The target is an HTH HARE-type domain-containing protein from Bacteroidota.

Target sequence: MLNKLTLHEAIIEVLESKPGKKATTQEIASEINSKKLYIRKDKQQLPAYQVMMRTKLAKGRYHHLFDFMEPDIVKLKNIYTLK

Starting nanobody, numbered sequentially along the chain: QVQLVESGGGLVQAGDSLRLSCAASGRTDSLGIVGWFRQALGKEREFVAVIKLSDGKTYYTDSVKGRFTISRDNAKNTVYLQMNSLKPEDTAVYYCARSPLRTLYLAALEELYRYWGQGTQVTVSS

Backbone model:
């Protein structure tokens, strides 16, 4: 499907509407699941640790989009925002 | 899956207008965003304008506000860029690009656009 979101895209969609553009990994996973923004191949609920793995780990692939603040907060980086 | 084709570029004089079209084919719907980017010779490609397909909300880079208008016709799977009061500094190859994101927050980031057209040249002579 053209508009099926990848996990990092779904995380962006959740965070853009949050105060400070940040939320906990659990809050992010819950909203992704409830709004079905991203659906796993096995159809299981997205766990919070997978949000952490995508934003903090993933060999740094997404560090230009997200800041991770221990223990569990993900924030969108400001340097890519539209004025 | 989705192909984008720009058209409407050409050579015009300063003060003239042009209308660019971005036609989408393949598996399309009315979700996501479509942006226009441009690249002048020897420069980095830069964001110009974006439209959210579902509700028509738009955003423009400062240098084109008041002169350029982005619009969509979802029935034709086409997005337009109406360029008025053209200036020599608008000379560039113009690209349309499409992203599944539904927010304009990071719409200037090229990496978030999944599909790109091949570009159309706009040349504005003084």
């Amino acid at each position: 499907m053209l508009n099926k979101l990848t996990l990092h895209e779904a995380i962006i969609e959740v965070l853009e509407s949050k105060p400070g553009k940040k939320a906990t990994t659990q809050e992010i996973a819950s909203e992704i699941n409830s709004k079905k923004l991203y659906i796993r191949k096995d159809k299981q609920q997205l766990p919070a640790y997978q949000v952490m793995m995508r934003t903090k780990l993933a060999k740094g692939r997404y560090h230009h989009l997200f800041d991770f603040m221990e223990p569990d907060i993900v924030k969108l980086k400001n340097i890519y925002t539209l004025k | 899956q989705v192909q984008l084709v720009e058209s409407g570029g050409g050579l015009v004089q300063a003060g003239d207008s042009l209308r660019l079209s971005c036609a989408a084919s393949g598996r399309t719907d009315s979700l996501g965003i479509v942006g226009w980017f441009r690249q002048a010779l020897g420069k980095e490609r830069e964001f110009v304008a974006v439209i959210k397909l579902s509700d028509g909300k738009t955003y423009y880079t400062d240098s084109v506000k008041g002169r350029f208008t982005i619009s969509r016709d979802n029935a034709k799977n086409t997005v337009y860029l109406q360029m008025n009061s053209l200036k020599p500094e608008d000379t560039a190859v113009y690209y349309c690009a499409r992203s599944p994101l539904r927010t304009l927050y990071l719409a200037a980031l090229e990496e978030l656009y999944r599909y790109w057209g091949q570009g159309t040249q706009v040349t504005v002579s003084s």

Every structure and outcome here is a computed prediction, and none is confirmed by experiment.

Problem: For predicted binding, is changing the binder's Pro100 to Val an improvement or a regression?

Solution: An improvement. In the binder's CDR3 loop, proline rests against target Leu5, which valine only grazes. However, the pose shifts, bringing binder Tyr59 against target Tyr80 and binder Leu109 against target Ile79, which may explain the gain. This mutant becomes the parent sequence, on which further substitutions are made.

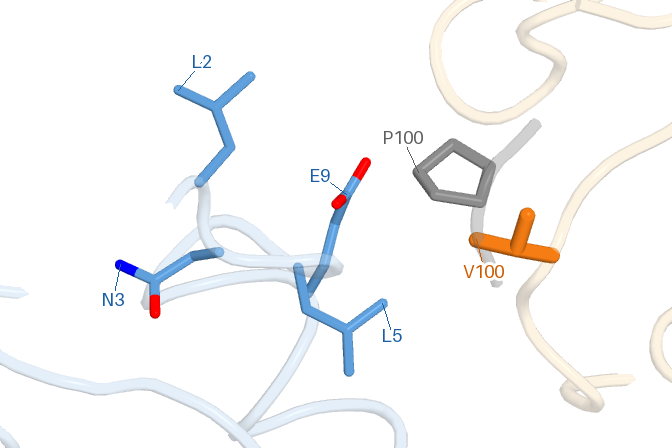
Pro100 to Val, with the old side chain gray, the new one orange and target Leu2, Asn3, Leu5 and Glu9 blue. Here and below, any dashes link polar atoms that lie close in one sampled model; the text goes by what most predictions agree on, which may be fewer bonds.

Problem: True or false: Glu111 to Leu is predicted to cost the binder some of its binding.

Solution: True, and the loss is large. This CDR3 glutamate lies against target His64 and hydrogen-bonds to it. Leucine's side chain cannot make that bond, perhaps explaining why the mutant has no reliable placement on the target.

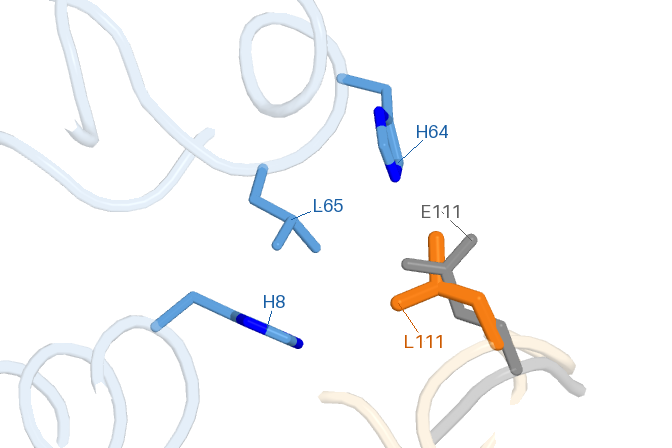
Glu111 to Leu beside target His8, His64 and Leu65.

Problem: Is Tyr59 to Ile, together with Leu104 to Asn, harmful or helpful to the modelled complex?

Solution: Harmful. In CDR2, isoleucine keeps tyrosine's contact with target Tyr80. In CDR3, asparagine loses leucine's light touch on target Glu16 and Tyr80. Losing either the aromatic ring or the nonpolar leucine could be responsible.

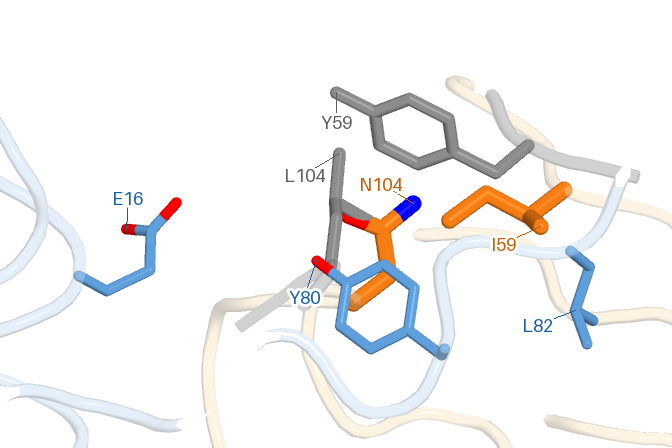
Tyr59 to Ile and Leu104 to Asn, with target Glu16, Tyr80 and Leu82.

Problem: Does Leu109 to Phe render the binder less effective in the prediction?

Solution: Yes, less effective. The CDR3 leucine sits against target Ile79, while phenylalanine also reaches target His64 and Leu65. The added contacts do not explain the decline, though the larger ring may fit awkwardly.

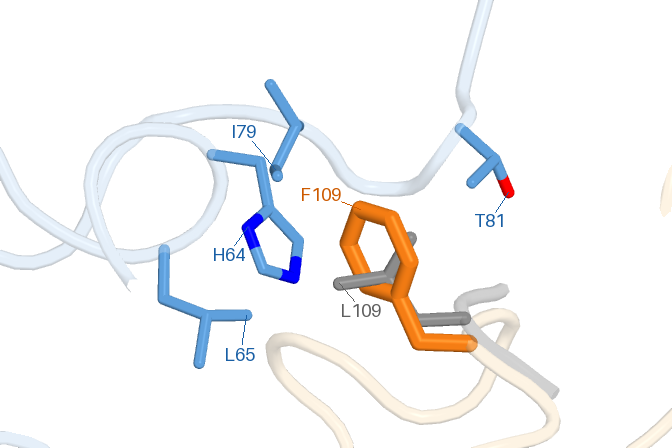
Leu109 to Phe among target His64, Leu65, Ile79 and Thr81.

Problem: Do Tyr105 to Phe and Leu112 to Gln together help or hurt predicted binding?

Solution: They hurt badly. In the parent's CDR3, Tyr105 lies against target Lys21 and Asn78 and shares a backbone hydrogen bond with target Ile79, while Leu112 brushes target Ile12. The mutant's pose is uncertain, and either the missing hydroxyl or the polar glutamine could be the cause.

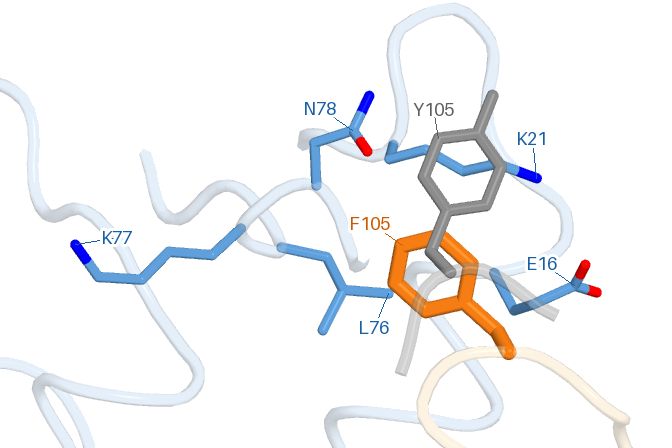
Tyr105 to Phe near target Lys21, Leu76, Lys77 and Asn78.

Problem: In computed binding, is Arg102 to Asn with Leu109 to Pro an improvement or a regression over the parent sequence?

Solution: A large regression, with no dependable pose. In the parent's CDR3, Arg102 forms a salt bridge with target Glu13, and Leu109 meets target Ile79. Asparagine is shorter and uncharged, and proline may distort the loop, but their effects cannot be separated.

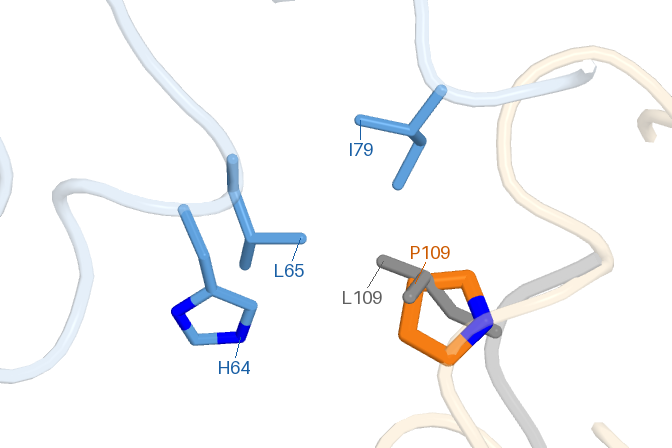
Leu109 to Pro beside target His64, Leu65 and Ile79.

Problem: True or false: Thr103 to Asn with Leu104 to Trp would be expected to weaken binding.

Solution: True, severely. The parent's Thr103, in CDR3, suits a mixed surface, touching nonpolar target Ile12 while hydrogen-bonding to target Glu16. Binder Leu104 only skims target Glu16 and Tyr80. The mutant cannot be placed with confidence, possibly because asparagine fits poorly or tryptophan crowds the loop.

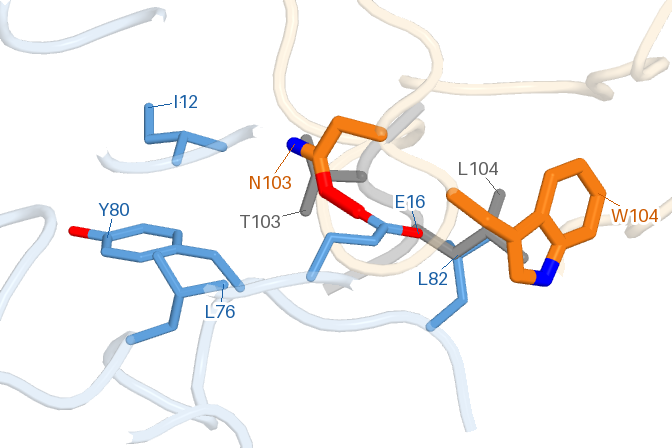
Thr103 to Asn and Leu104 to Trp, with target Ile12, Glu16 and Tyr80.

Problem: Is Arg102 to Leu with Leu112 to Glu harmful or helpful to the predicted complex?

Solution: Very harmful. Leucine cannot keep arginine's salt bridge to target Glu13, and glutamate puts a charge where binder Leu112 grazes nonpolar target Ile12. Either could matter, but there is no trustworthy pose to show how.

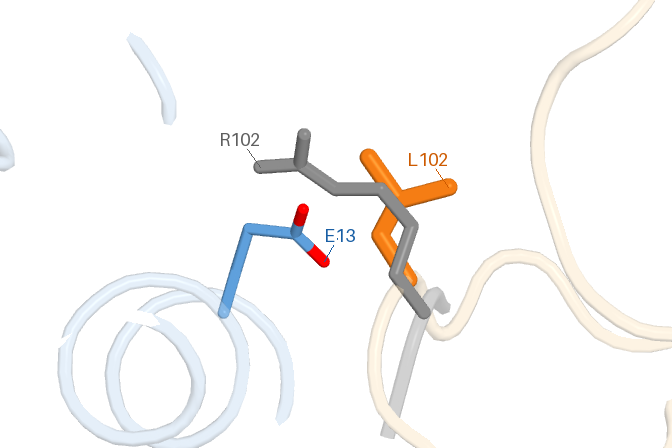
Arg102 to Leu, laid onto the parent's pose beside target Glu13.

Problem: Do Tyr105 to Leu and Arg114 to Trp make the modelled binder less effective?

Solution: Yes, far less, and its placement is unresolved. The parent's Arg114, in CDR3, forms a salt bridge with target Glu9 and a hydrogen bond to the backbone of target Lys4. Tryptophan lacks the charge for that bridge, while leucine removes the ring lying against target Lys21 and Asn78. Both losses may contribute.

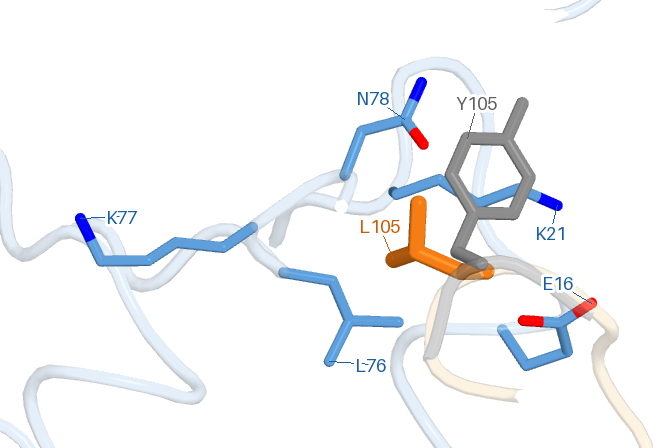
Tyr105 to Leu, laid onto the parent's pose near target Lys21, Leu76 and Asn78.

Problem: Does Leu104 to Pro help or hurt computed binding?

Solution: It hurts. Leucine's glancing contacts with target Glu16 and Tyr80 disappear, although the binder's framework residue Phe47 gains contact with target Leu82. Proline restricts the backbone and lacks an amide hydrogen, which may matter more than the lost contacts.

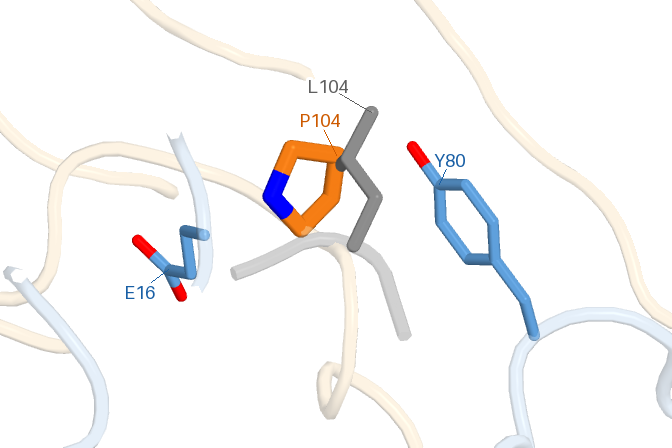
Leu104 to Pro near target Glu16 and Tyr80.

Problem: Is Leu104 to Gln with Leu109 to Val a predicted improvement or regression?

Solution: A regression, with an uncertain pose. Polar glutamine replaces a leucine that brushes target Glu16 and Tyr80, and the shorter valine may not reach target Ile79 as well as binder Leu109 does. Neither substitution can be singled out.

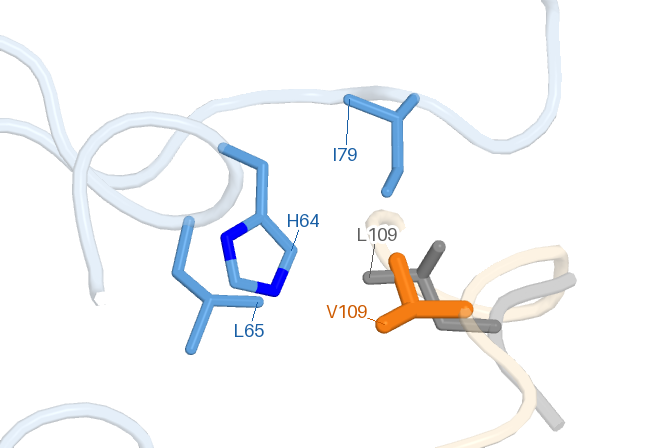
Leu109 to Val beside target His64, Leu65 and Ile79.

Problem: True or false: Thr103 to Val with Ala107 to Val would cost some predicted binding.

Solution: True, some is lost. Valine resembles threonine in shape but has no hydroxyl to offer target Glu16. At CDR3 position 107 it adds bulk where alanine just reaches target Tyr80. Either could be unfavorable, and the new contacts are too uncertain to read.

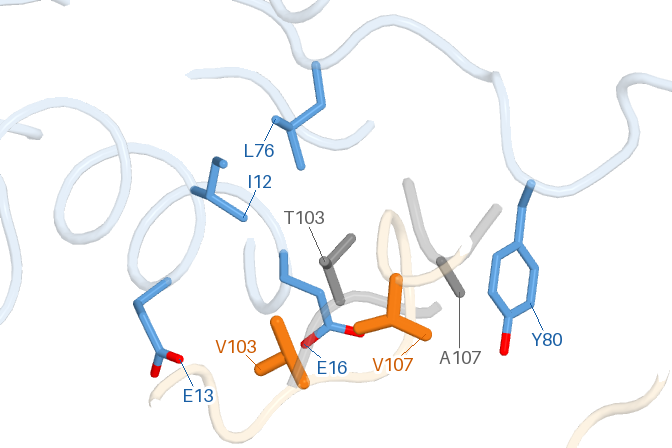
Thr103 to Val and Ala107 to Val, with target Ile12, Glu16 and Tyr80.

Problem: Is Tyr105 to Val with Leu109 to Glu harmful or helpful to the computed complex?

Solution: Very harmful, leaving no convincing pose. Valine offers much less surface than tyrosine to target Lys21 and Asn78, and charged glutamate is probably a poorer partner than leucine for target Ile79.

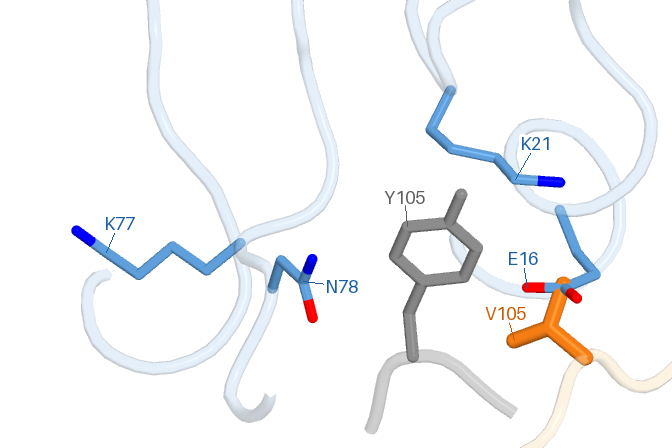
Tyr105 to Val, laid onto the parent's pose near target Lys21, Lys77 and Asn78.

Problem: Are Thr103 to Asn and Leu109 to Gln expected to leave the binder less effective?

Solution: Yes, much less. Polar amides replace the threonine that meets target Ile12 and Glu16 and the leucine that meets target Ile79. Poorer nonpolar packing at either site is plausible, though the mutant has no reliable placement.

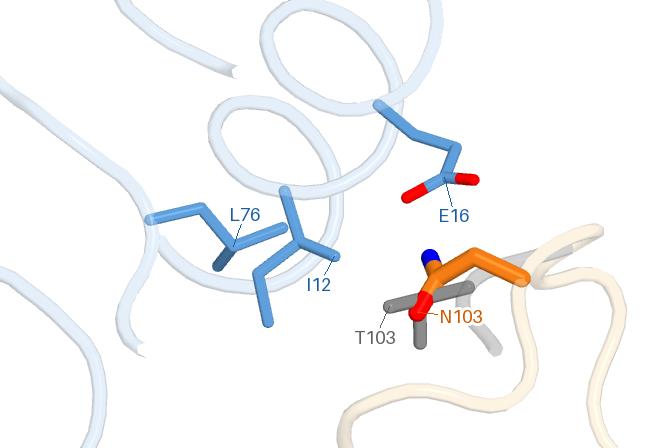
Thr103 to Asn near target Ile12, Glu16 and Leu76.

Problem: Do Leu31 to Thr and Arg102 to His help or hurt predicted binding?

Solution: They help. Position 31, in CDR1, has no lasting target contact before or after. At 102, arginine's salt bridge to target Glu13 gives way to hydrogen bonds from histidine's backbone and side chain, so the bridge appears dispensable. The gain belongs to the pair, and both substitutions enter the parent sequence.

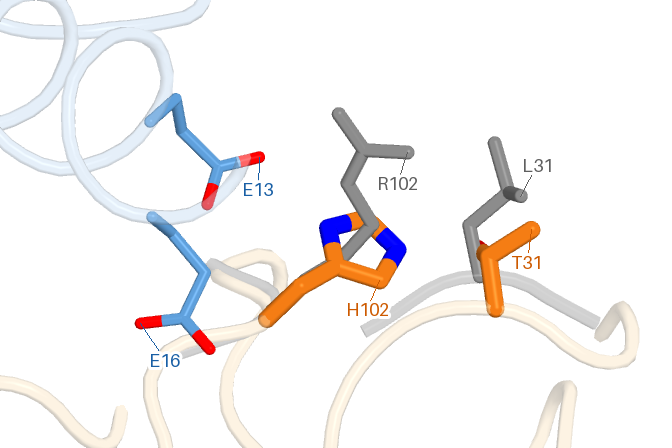
Arg102 to His and Leu31 to Thr, with target Glu13 and Glu16.

Problem: For modelled binding, is Asp55 to Ser with Leu104 to Gly an improvement or a regression?

Solution: A large regression. Neither residue at CDR2 position 55 steadily engages the target. Glycine grazes target Thr81 where leucine grazes Glu16. Binder Leu106 gains contact with target Ile79, but binder Thr103 stops resting on target Ile12, suggesting that flexible glycine lets the loop rearrange.

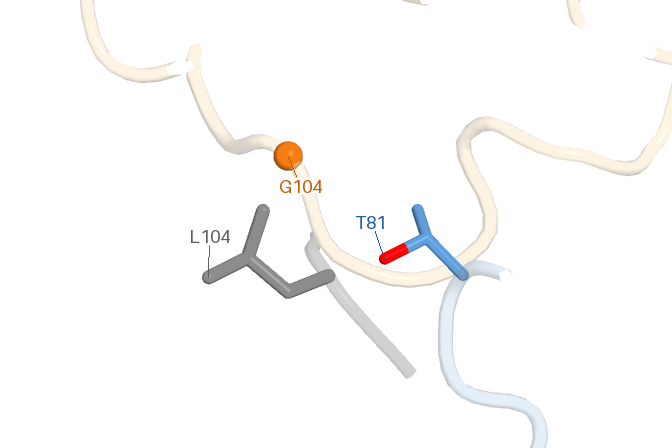
Leu104 to Gly beside target Thr81.

Problem: True or false: Thr103 to Ser with Glu111 to Pro is predicted to sacrifice binding.

Solution: True, a great deal, and the pose becomes doubtful. Serine keeps a hydroxyl for target Glu16 but lacks the methyl group that probably meets target Ile12. Proline cannot reproduce glutamate's hydrogen bond to target His64 and may also bend the loop.

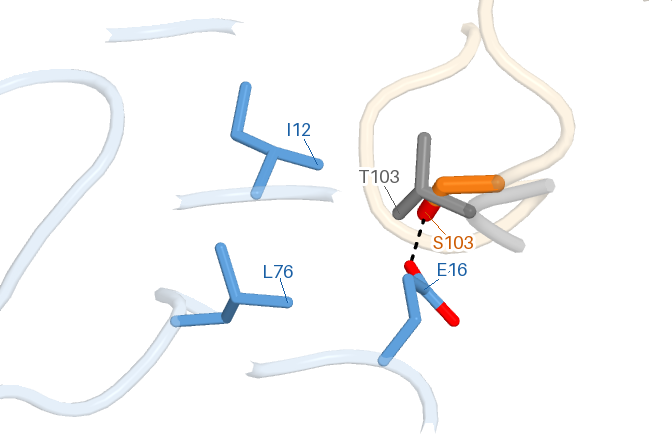
Thr103 to Ser near target Ile12, Glu16 and Leu76.

Problem: Is Tyr59 to Phe with Val100 to Pro harmful or helpful to the modelled complex?

Solution: Helpful. In this parent, Tyr59 has no consistent target contact, whereas phenylalanine settles against target Tyr80. Proline rests on target Leu5, where valine only skims Leu5 and Glu13, and binder Leu106 gains contact with target Leu76. Since valine is favored in the starting design, either the preference depends on context or Phe59 outweighs the reversal. Both substitutions are carried forward.

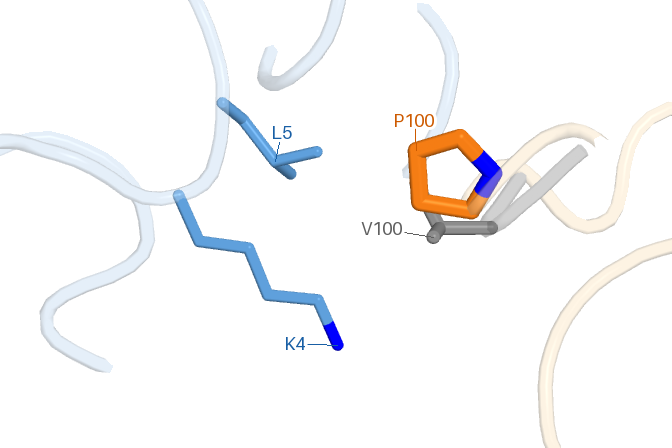
Val100 to Pro beside target Lys4 and Leu5.

Problem: Do Thr31 to Gln and Lys52 to Arg render the binder less effective in the prediction?

Solution: No, more effective. Glutamine loses threonine's faint contact with target Lys4. In CDR2, lysine scarcely reaches target Glu16, while arginine forms a salt bridge with it, perhaps through its longer reach. That bridge is a plausible cause, though it is not tested alone. Both substitutions are kept.

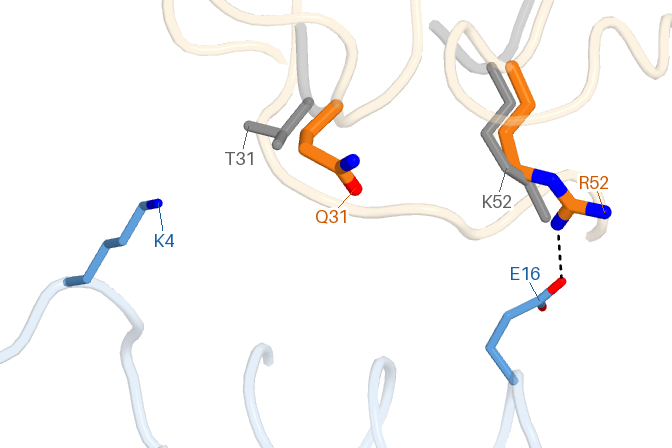
Lys52 to Arg and Thr31 to Gln, with target Lys4 and Glu16.

The best design overall carries Leu31 to Gln, Lys52 to Arg, Tyr59 to Phe and Arg102 to His. Its interface is confidently modelled, and it is predicted to bind far better than the starting nanobody.

Final sequence: QVQLVESGGGLVQAGDSLRLSCAASGRTDSQGIVGWFRQALGKEREFVAVIRLSDGKTFYTDSVKGRFTISRDNAKNTVYLQMNSLKPEDTAVYYCARSPLHTLYLAALEELYRYWGQGTQVTVSS

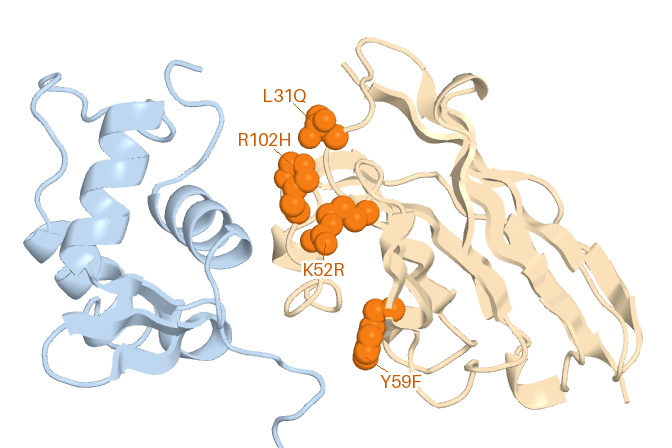
The final complex, with the target pale blue, the binder pale orange and side chains that differ from the start as orange spheres.

The predictions favor a binder whose CDR3 carries the interface with a largely nonpolar center. Binder Leu101, Thr103, Leu106 and Leu112 gather around target Ile12, binder Tyr105 lies along target Lys21 and Leu76 to Asn78, and binder Leu109 meets target Ile79. Outside that loop, the binder's aromatic Phe47 and Phe59 engage target Tyr80.

Around this center, they favor matched polar partners: binder Arg114 for target Glu9, His102 for target Glu13, Arg52 for target Glu16 and Glu111 for target His64.

Single substitutions argue against leucine at binder position 111, phenylalanine at 109 and proline at 104. Paired substitutions suggest, less directly, keeping Thr103, Leu104, Tyr105 and Arg114, and avoiding polar or charged replacements for Leu109 and Leu112.